# Substitutions in a minibinder against ribosomal protein uL24

The target was large ribosomal subunit protein uL24 from Moorella thermoacetica.

Target sequence: MATPRVHVKKGDTVMVITGKDAGKKGKVLSVEPARGRVVVEGVNIVKRHTRPTQKMPQGGIIEKEAPVASSNVMLFCNKCNRPTRIGRQILADGTKTRVCKKCGEVID

Starting binder sequence: DLYMSDEEWDAHLDRAVKKARGDIKARVVLYKAMDAEDRRRLLRALRKYFSDEEIEEIIRRAQ

Here is the predicted structure of the unmutated complex.
């Protein structure tokens, strides 16, 4: 049984590091852990032709973010303005928080 | 813990470099975004797949 790793979570800012969207930054909209994929705002936009309905007899075209492999993105720190890895900081009350490993800025 | 180990990070970079073989713009973007430590790791990965001249071009364009 494979357990794909997803190193980011919903709400994180990420940078696309390969493919047609390389260099784009966006917020993670959702994560598919079982498939190792993420949906990132503004990344991997695909077009769908909607079915005709009584309200819209001709149908239409909608654009929507499709999932990308989590290996195509890196966590991005807005303070450092660079891709980064997650560090952990334990606060005085014992709670754990994710921080930028490079600058220490809280990501949560 | 969501930490990437050094080995996982290196594999992540190697995969990105392999996926960007036909896209010098993607390679330039990646190099430009990284600090000196991560650039050394990226260069190690790039040397597996690209000539010194190709790598020098990436660095030049990232300036």
């Amino acid at each position: 049984m494979a357990t794909p790793r997803v190193h980011v979570k919903k709400g994180d800012t990420v940078m696309v590091i390969t493919g047609k969207d390389a260099g784009k930054k966006g917020k993670v909209l959702s994560v598919e852990p079982a498939r190792g994929r993420v949906v990132v705002e503004g990344v991997n936009i695909v077009k769908r032709h909607t079915r005709p309905t009584q309200k819209m007899p001709q149908g239409g075209i909608i654009e929507k973010e499709a999932p990308v492999a989590s290996s195509n993105v890196m966590l991005f720190c807005n303070k450092c303005n660079r891709p980064t890895r997650i560090g952990r900081q334990i606060l005085a009350d014992g709670t754990k928080t994710r921080v930028c490993k490079k600058c220490g800025e809280v990501i949560d | 813990d969501l930490y990437m180990s050094d080995e996982e990070w290196d594999a992540h970079l190697d995969r990105a470099v392999k996926k960007a073989r036909g896209d010098i713009k993607a390679r330039v973007v990646l190099y430009k975004a990284m600090d000196a430590e991560d650039r050394r790791r990226l260069l190690r990965a790039l040397r597996k797949y690209f000539s010194d001249e190709e790598i020098e071009e990436i660095i030049r364009r990232a300036q």

All structures and outcomes here were computed by a prediction model rather than measured, and real binding may differ.

## 1. M4F

The first mutant, M4F, was classified by prediction as slightly affinity-reducing. In the binder's N-terminal loop, methionine had rested against target H7 and R85. Phenylalanine kept H7 but exchanged R85 for target R5, suggesting that the rigid ring fitted less well than the flexible chain. Although binder D1 gained contacts with target K9, R88 and R98, the starting design remained the running best.

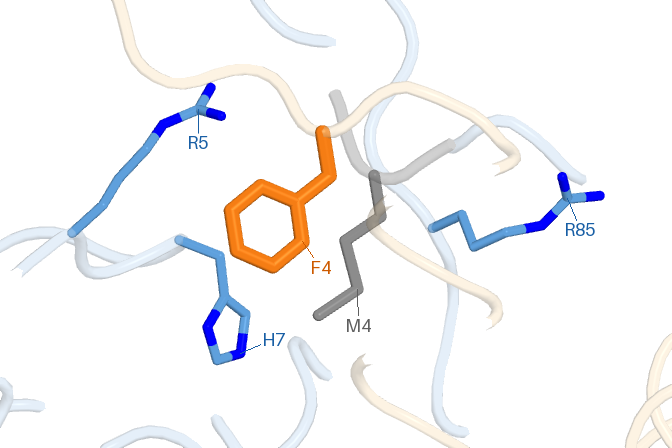
M4F beside target R5, H7 and R85, with the old side chain in gray, the new one in orange and target residues in blue. Throughout, dashed lines are the polar contacts of just the one model drawn; the description keeps to bonds found in a majority of the models.

## 2. D6W, K19Q and A33Y

Together, D6W, K19Q and A33Y were predicted to be binding-neutral. In binder helix 1, W6 replaced a salt bridge to target R85 with packing, while Q19 kept a hydrogen bond to target S71 but let go of T18 and N72. In helix 2, Y33 touched target M15 and P83, as alanine had. Added contacts from the binder's N-terminal loop may have offset the losses, but the individual effects could not be separated. None was kept.

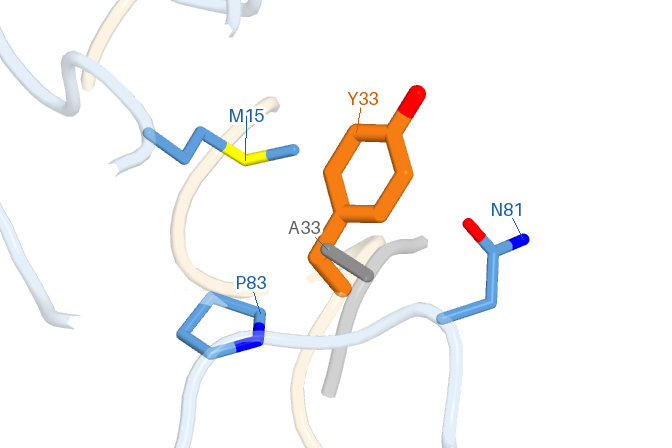
A33Y with target M15, N81 and P83.

## 3. W9Y

Engineered into the running best, W9Y tightened predicted binding to the target. This helix 1 position lay against target M74 and R85 with either aromatic ring. Elsewhere, binder A16 gained packing and a backbone hydrogen bond with target T18, while binder M34 lost target M74. The smaller ring may have let the helix settle differently, though its own contacts did not explain the gain. Y9 was carried forward.

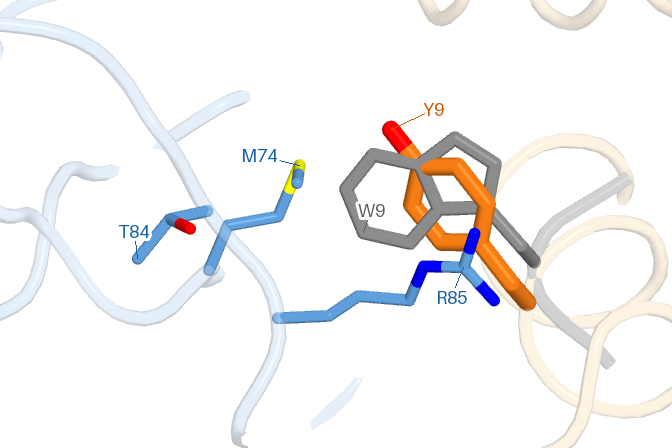
W9Y with target M74, T84 and R85.

## 4. H12M, L13F and A36K

With H12M, L13F and A36K assessed together, the binder was predicted to perform like the running best. In helix 1, H12 had touched target S71 and hydrogen-bonded to the backbone of V73. Methionine gave up that bond but lay across target I17, S71 and M74, perhaps a partial compensation. Neither binder F13 nor K36, in helix 3, made lasting contact with the target. The substitutions were dropped.

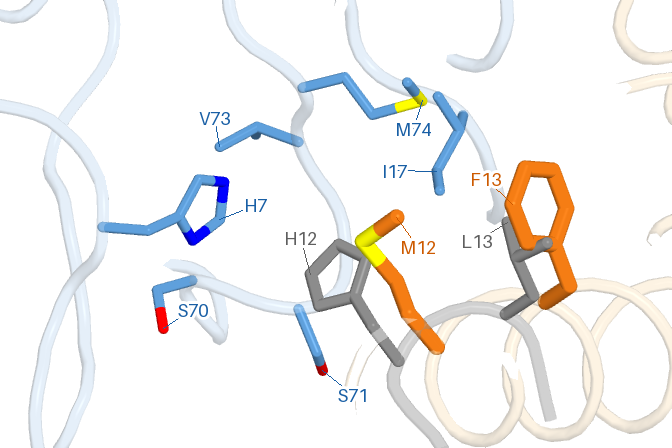
H12M and L13F with target residues including I17, S71, V73 and M74.

## 5. A16Q

A16Q made little difference to modelled binding. This helix 1 alanine had contacted target I17 and T18. Glutamine stayed against T18 and hydrogen-bonded to target S71, including its backbone. Meanwhile, binder H12 lost its bond to target V73, so the new polar contacts may simply have replaced old ones. A16 stayed.

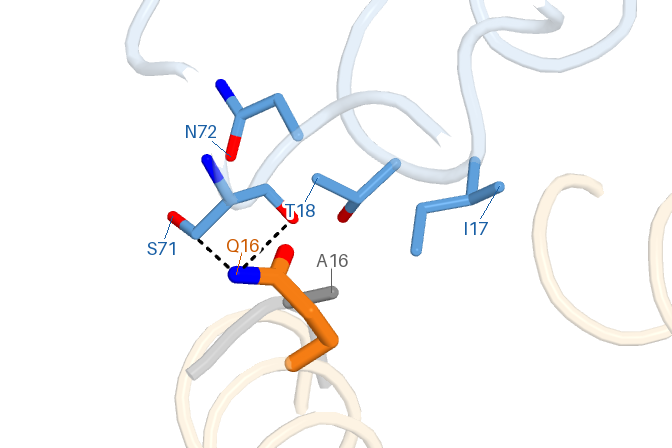
A16Q with target I17, T18, S71 and N72.

## 6. R27M, R40K and D52K

The mutant combining R27M, R40K and D52K was classified as affinity-enhancing in the predictions. In helix 2, R27 had hydrogen-bonded to target T18, whereas methionine only grazed target I17. Binder positions 40 and 52, in helices 3 and 4, had no consistent target contact before or after. Binder M34 regained target M74, but binder A16 lost target T18, and binder D1 lost its salt bridge to target R88. These contacts offered no clear explanation, and no single substitution could be credited. All three entered the running best.

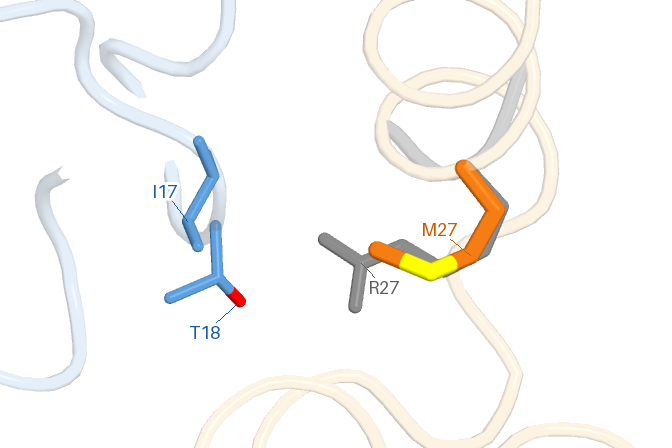
R27M with target I17 and T18.

## 7. H12M

On its own, H12M was a predicted loss for binding. Methionine touched target S71 and M74, and the hydrogen bond to the V73 backbone again disappeared, as did the bond from binder K19 to target S71. Covering a polar backbone group without supplying a partner can be costly. The neutral result in mutant 4 came with other substitutions, an earlier background and added contact with target I17, any of which might have masked that cost. H12 was retained.

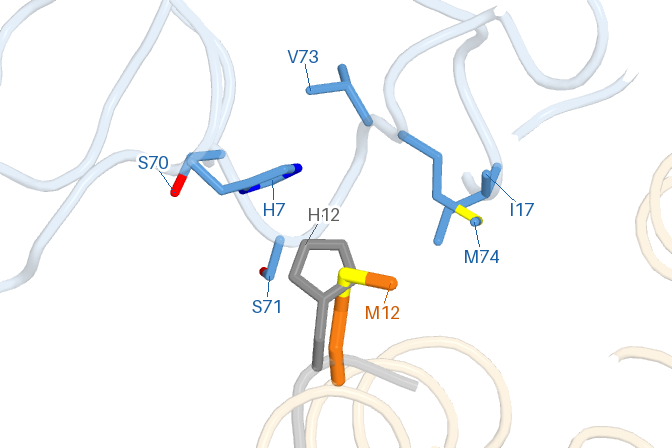
H12M with target residues including S71, V73 and M74.

## 8. L2T, M4L and D35E

Introduced into the running best, L2T, M4L and D35E greatly loosened predicted binding. In the N-terminal loop, T2 kept target H7, exchanged K9 for V8 and hydrogen-bonded to R98, while binder L4 lost target R85. In the loop after helix 2, E35 still touched target R82 but lacked aspartate's salt bridge to K102. Binder D38 lost its bridge to that lysine too. The longer glutamate may have disturbed this charge cluster, although the N-terminal changes could also have been responsible. All were discarded.

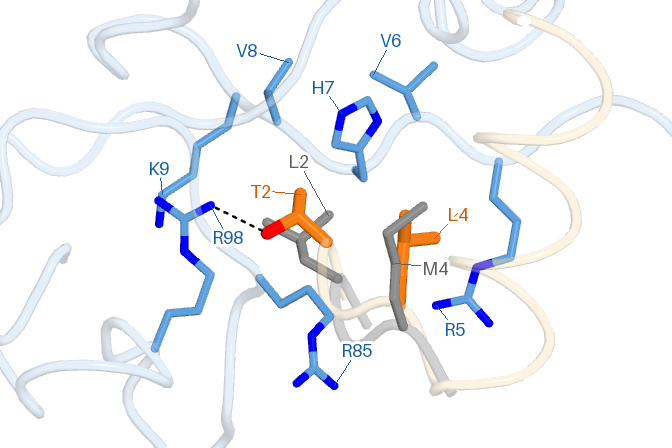
L2T and M4L with target residues including H7, V8, K9, R85 and R98.

## 9. E8Q

When E8Q was assessed, the binder performed much like the running best in the model. Neutralizing this helix 1 glutamate removed its salt bridge to target R5, and glutamine found no stable partner. The bridge may have been worth little, as is common when water competes for charges, or new backbone hydrogen bonds from binder M4 and S5 to target R85 may have compensated. E8 stayed.

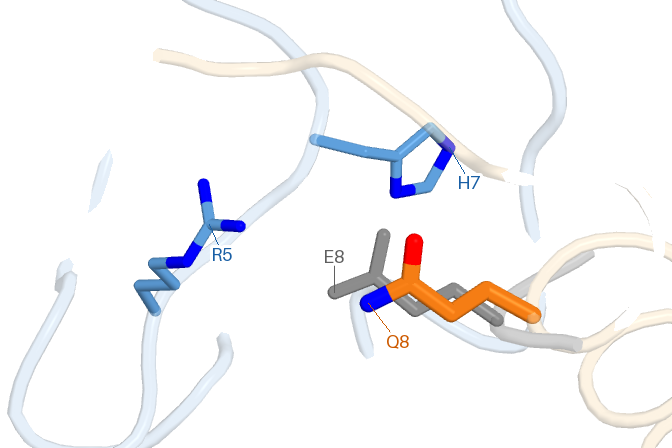
E8Q with target R5 and H7.

## 10. V29Y

V29Y made predicted binding stronger. From helix 2, valine had only brushed target M15 and G23, whereas tyrosine settled against A22 and G23. Alanine and glycine leave the backbone accessible, so they plausibly offered a good surface for a flat ring with longer reach. Y29 joined the running best.

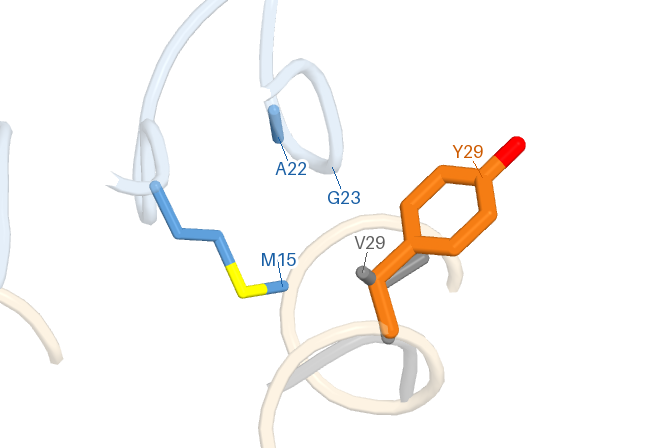
V29Y with target M15, A22 and G23.

## 11. Y9W

The reversion mutant Y9W was classified by prediction as affinity-neutral. Tryptophan kept target M74 and R85 and added T84, while binder H12 and L13 gained contact with M74. Against this, the binder lost backbone hydrogen bonds to target R5 and R82. Tyrosine's earlier advantage therefore seemed to depend on the surrounding sequence. Y9 remained.

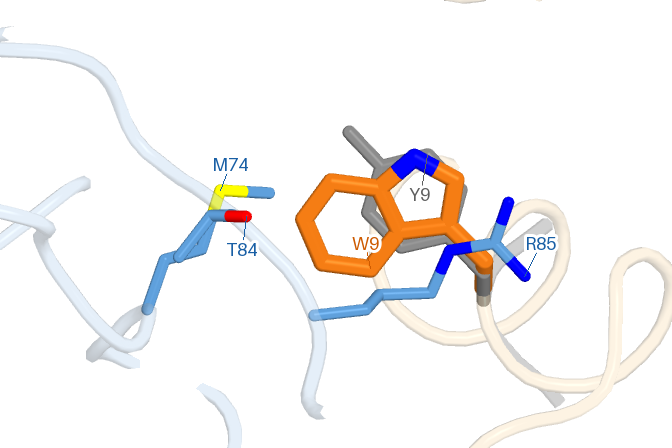
Y9W with target M74, T84 and R85.

## 12. D38W

D38W was a large loss for predicted binding. The helix 3 aspartate had formed a salt bridge with target K102. Tryptophan instead pressed against target M74, R82 and P83 and hydrogen-bonded to the P83 backbone. The binder shifted, and its N-terminal loop lost contacts with target R5 and H7. The missing charge and the displacement probably outweighed the new packing, and D38 was kept.

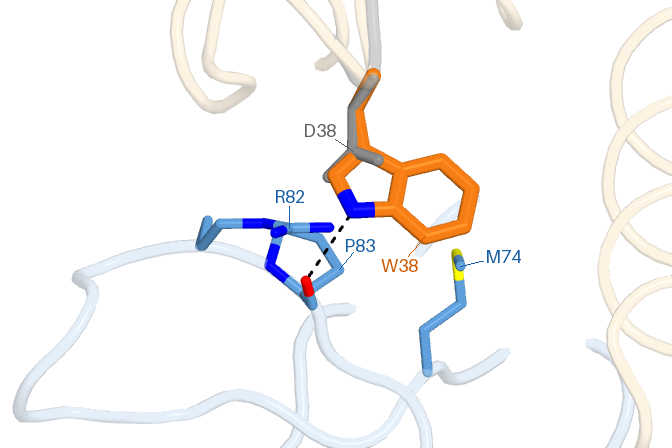
D38W with target M74, R82 and P83, the old binder superimposed on the new pose.

## 13. H12Q

Built into the running best, H12Q preserved predicted binding. Glutamine touched target I17 and S71 and hydrogen-bonded to the backbones of S71 and V73, though binder K19 lost its bonds to target S71 and N72. Unlike methionine, glutamine shares histidine's ability to donate a hydrogen bond, which may explain why it was tolerated on its own. It was not carried forward.

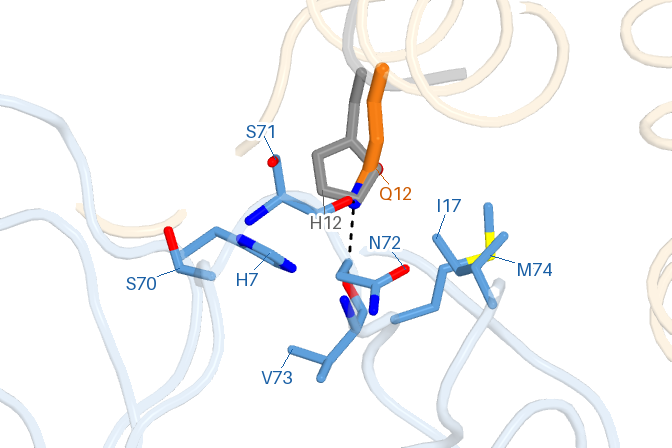
H12Q with target residues including I17, S71, N72 and V73.

## 14. Y29W

With Y29W assessed, the binder was predicted to underperform the running best by a wide margin. Tryptophan kept target G23 but lay against M15 in place of A22. Binder A33 lost target M15, and binder M4 and K19 lost contacts with target R85 and S71, respectively. Despite some new contacts elsewhere, the broader ring may have crowded its helix 2 neighbour and unsettled the interface. Y29 stayed.

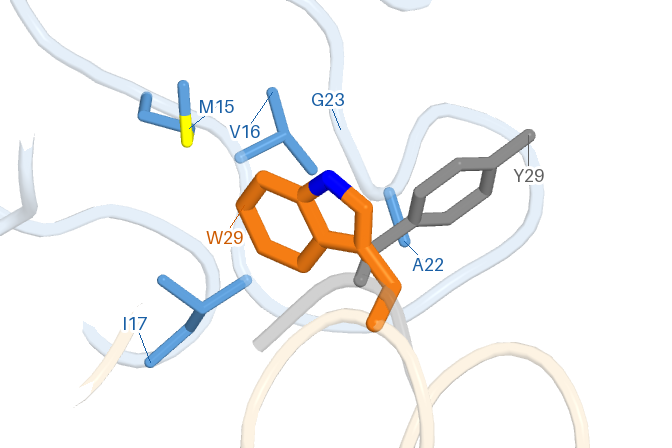
Y29W with target residues including M15, A22 and G23.

## The final design and what the target favors

The best design overall was mutant 10, carrying W9Y, R27M, V29Y, R40K and D52K. Its predicted binding was far better than that of the starting design, and its interface was modelled with moderate confidence.

Final binder sequence: DLYMSDEEYDAHLDRAVKKARGDIKAMVYLYKAMDAEDRKRLLRALRKYFSKEEIEEIIRRAQ

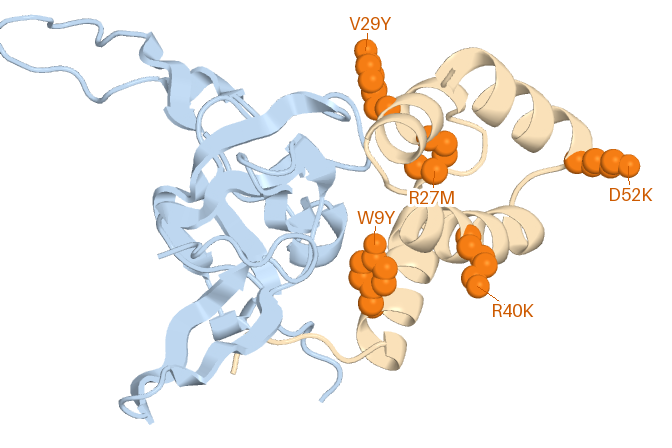
The final complex, with the target in pale blue, the binder in pale orange and side chains that differ from the start as orange spheres.

The predictions favored tyrosine at binder position 29, against target A22 and G23, over both valine and tryptophan. Position 9 suited an aromatic ring against target M74 and R85, with tyrosine matching or beating tryptophan. Position 12 suited histidine or glutamine, which could hydrogen-bond to the backbone of target V73. Binder A16, L30, A33 and M34 covered the nonpolar surface of target M15, I17, M74 and P83, while binder M27, K40 and K52 were supported only as a group.

The favored designs also kept aspartates at binder positions 35 and 38, paired with target K102, and binder L2 and M4 against target H7, although positions 2 and 35 were never changed alone. The charge at binder position 8 appeared dispensable. The predictions argued against tryptophan at binder position 29 or 38, methionine alone at 12, the combination of L2T, M4L and D35E and, more mildly, phenylalanine at 4.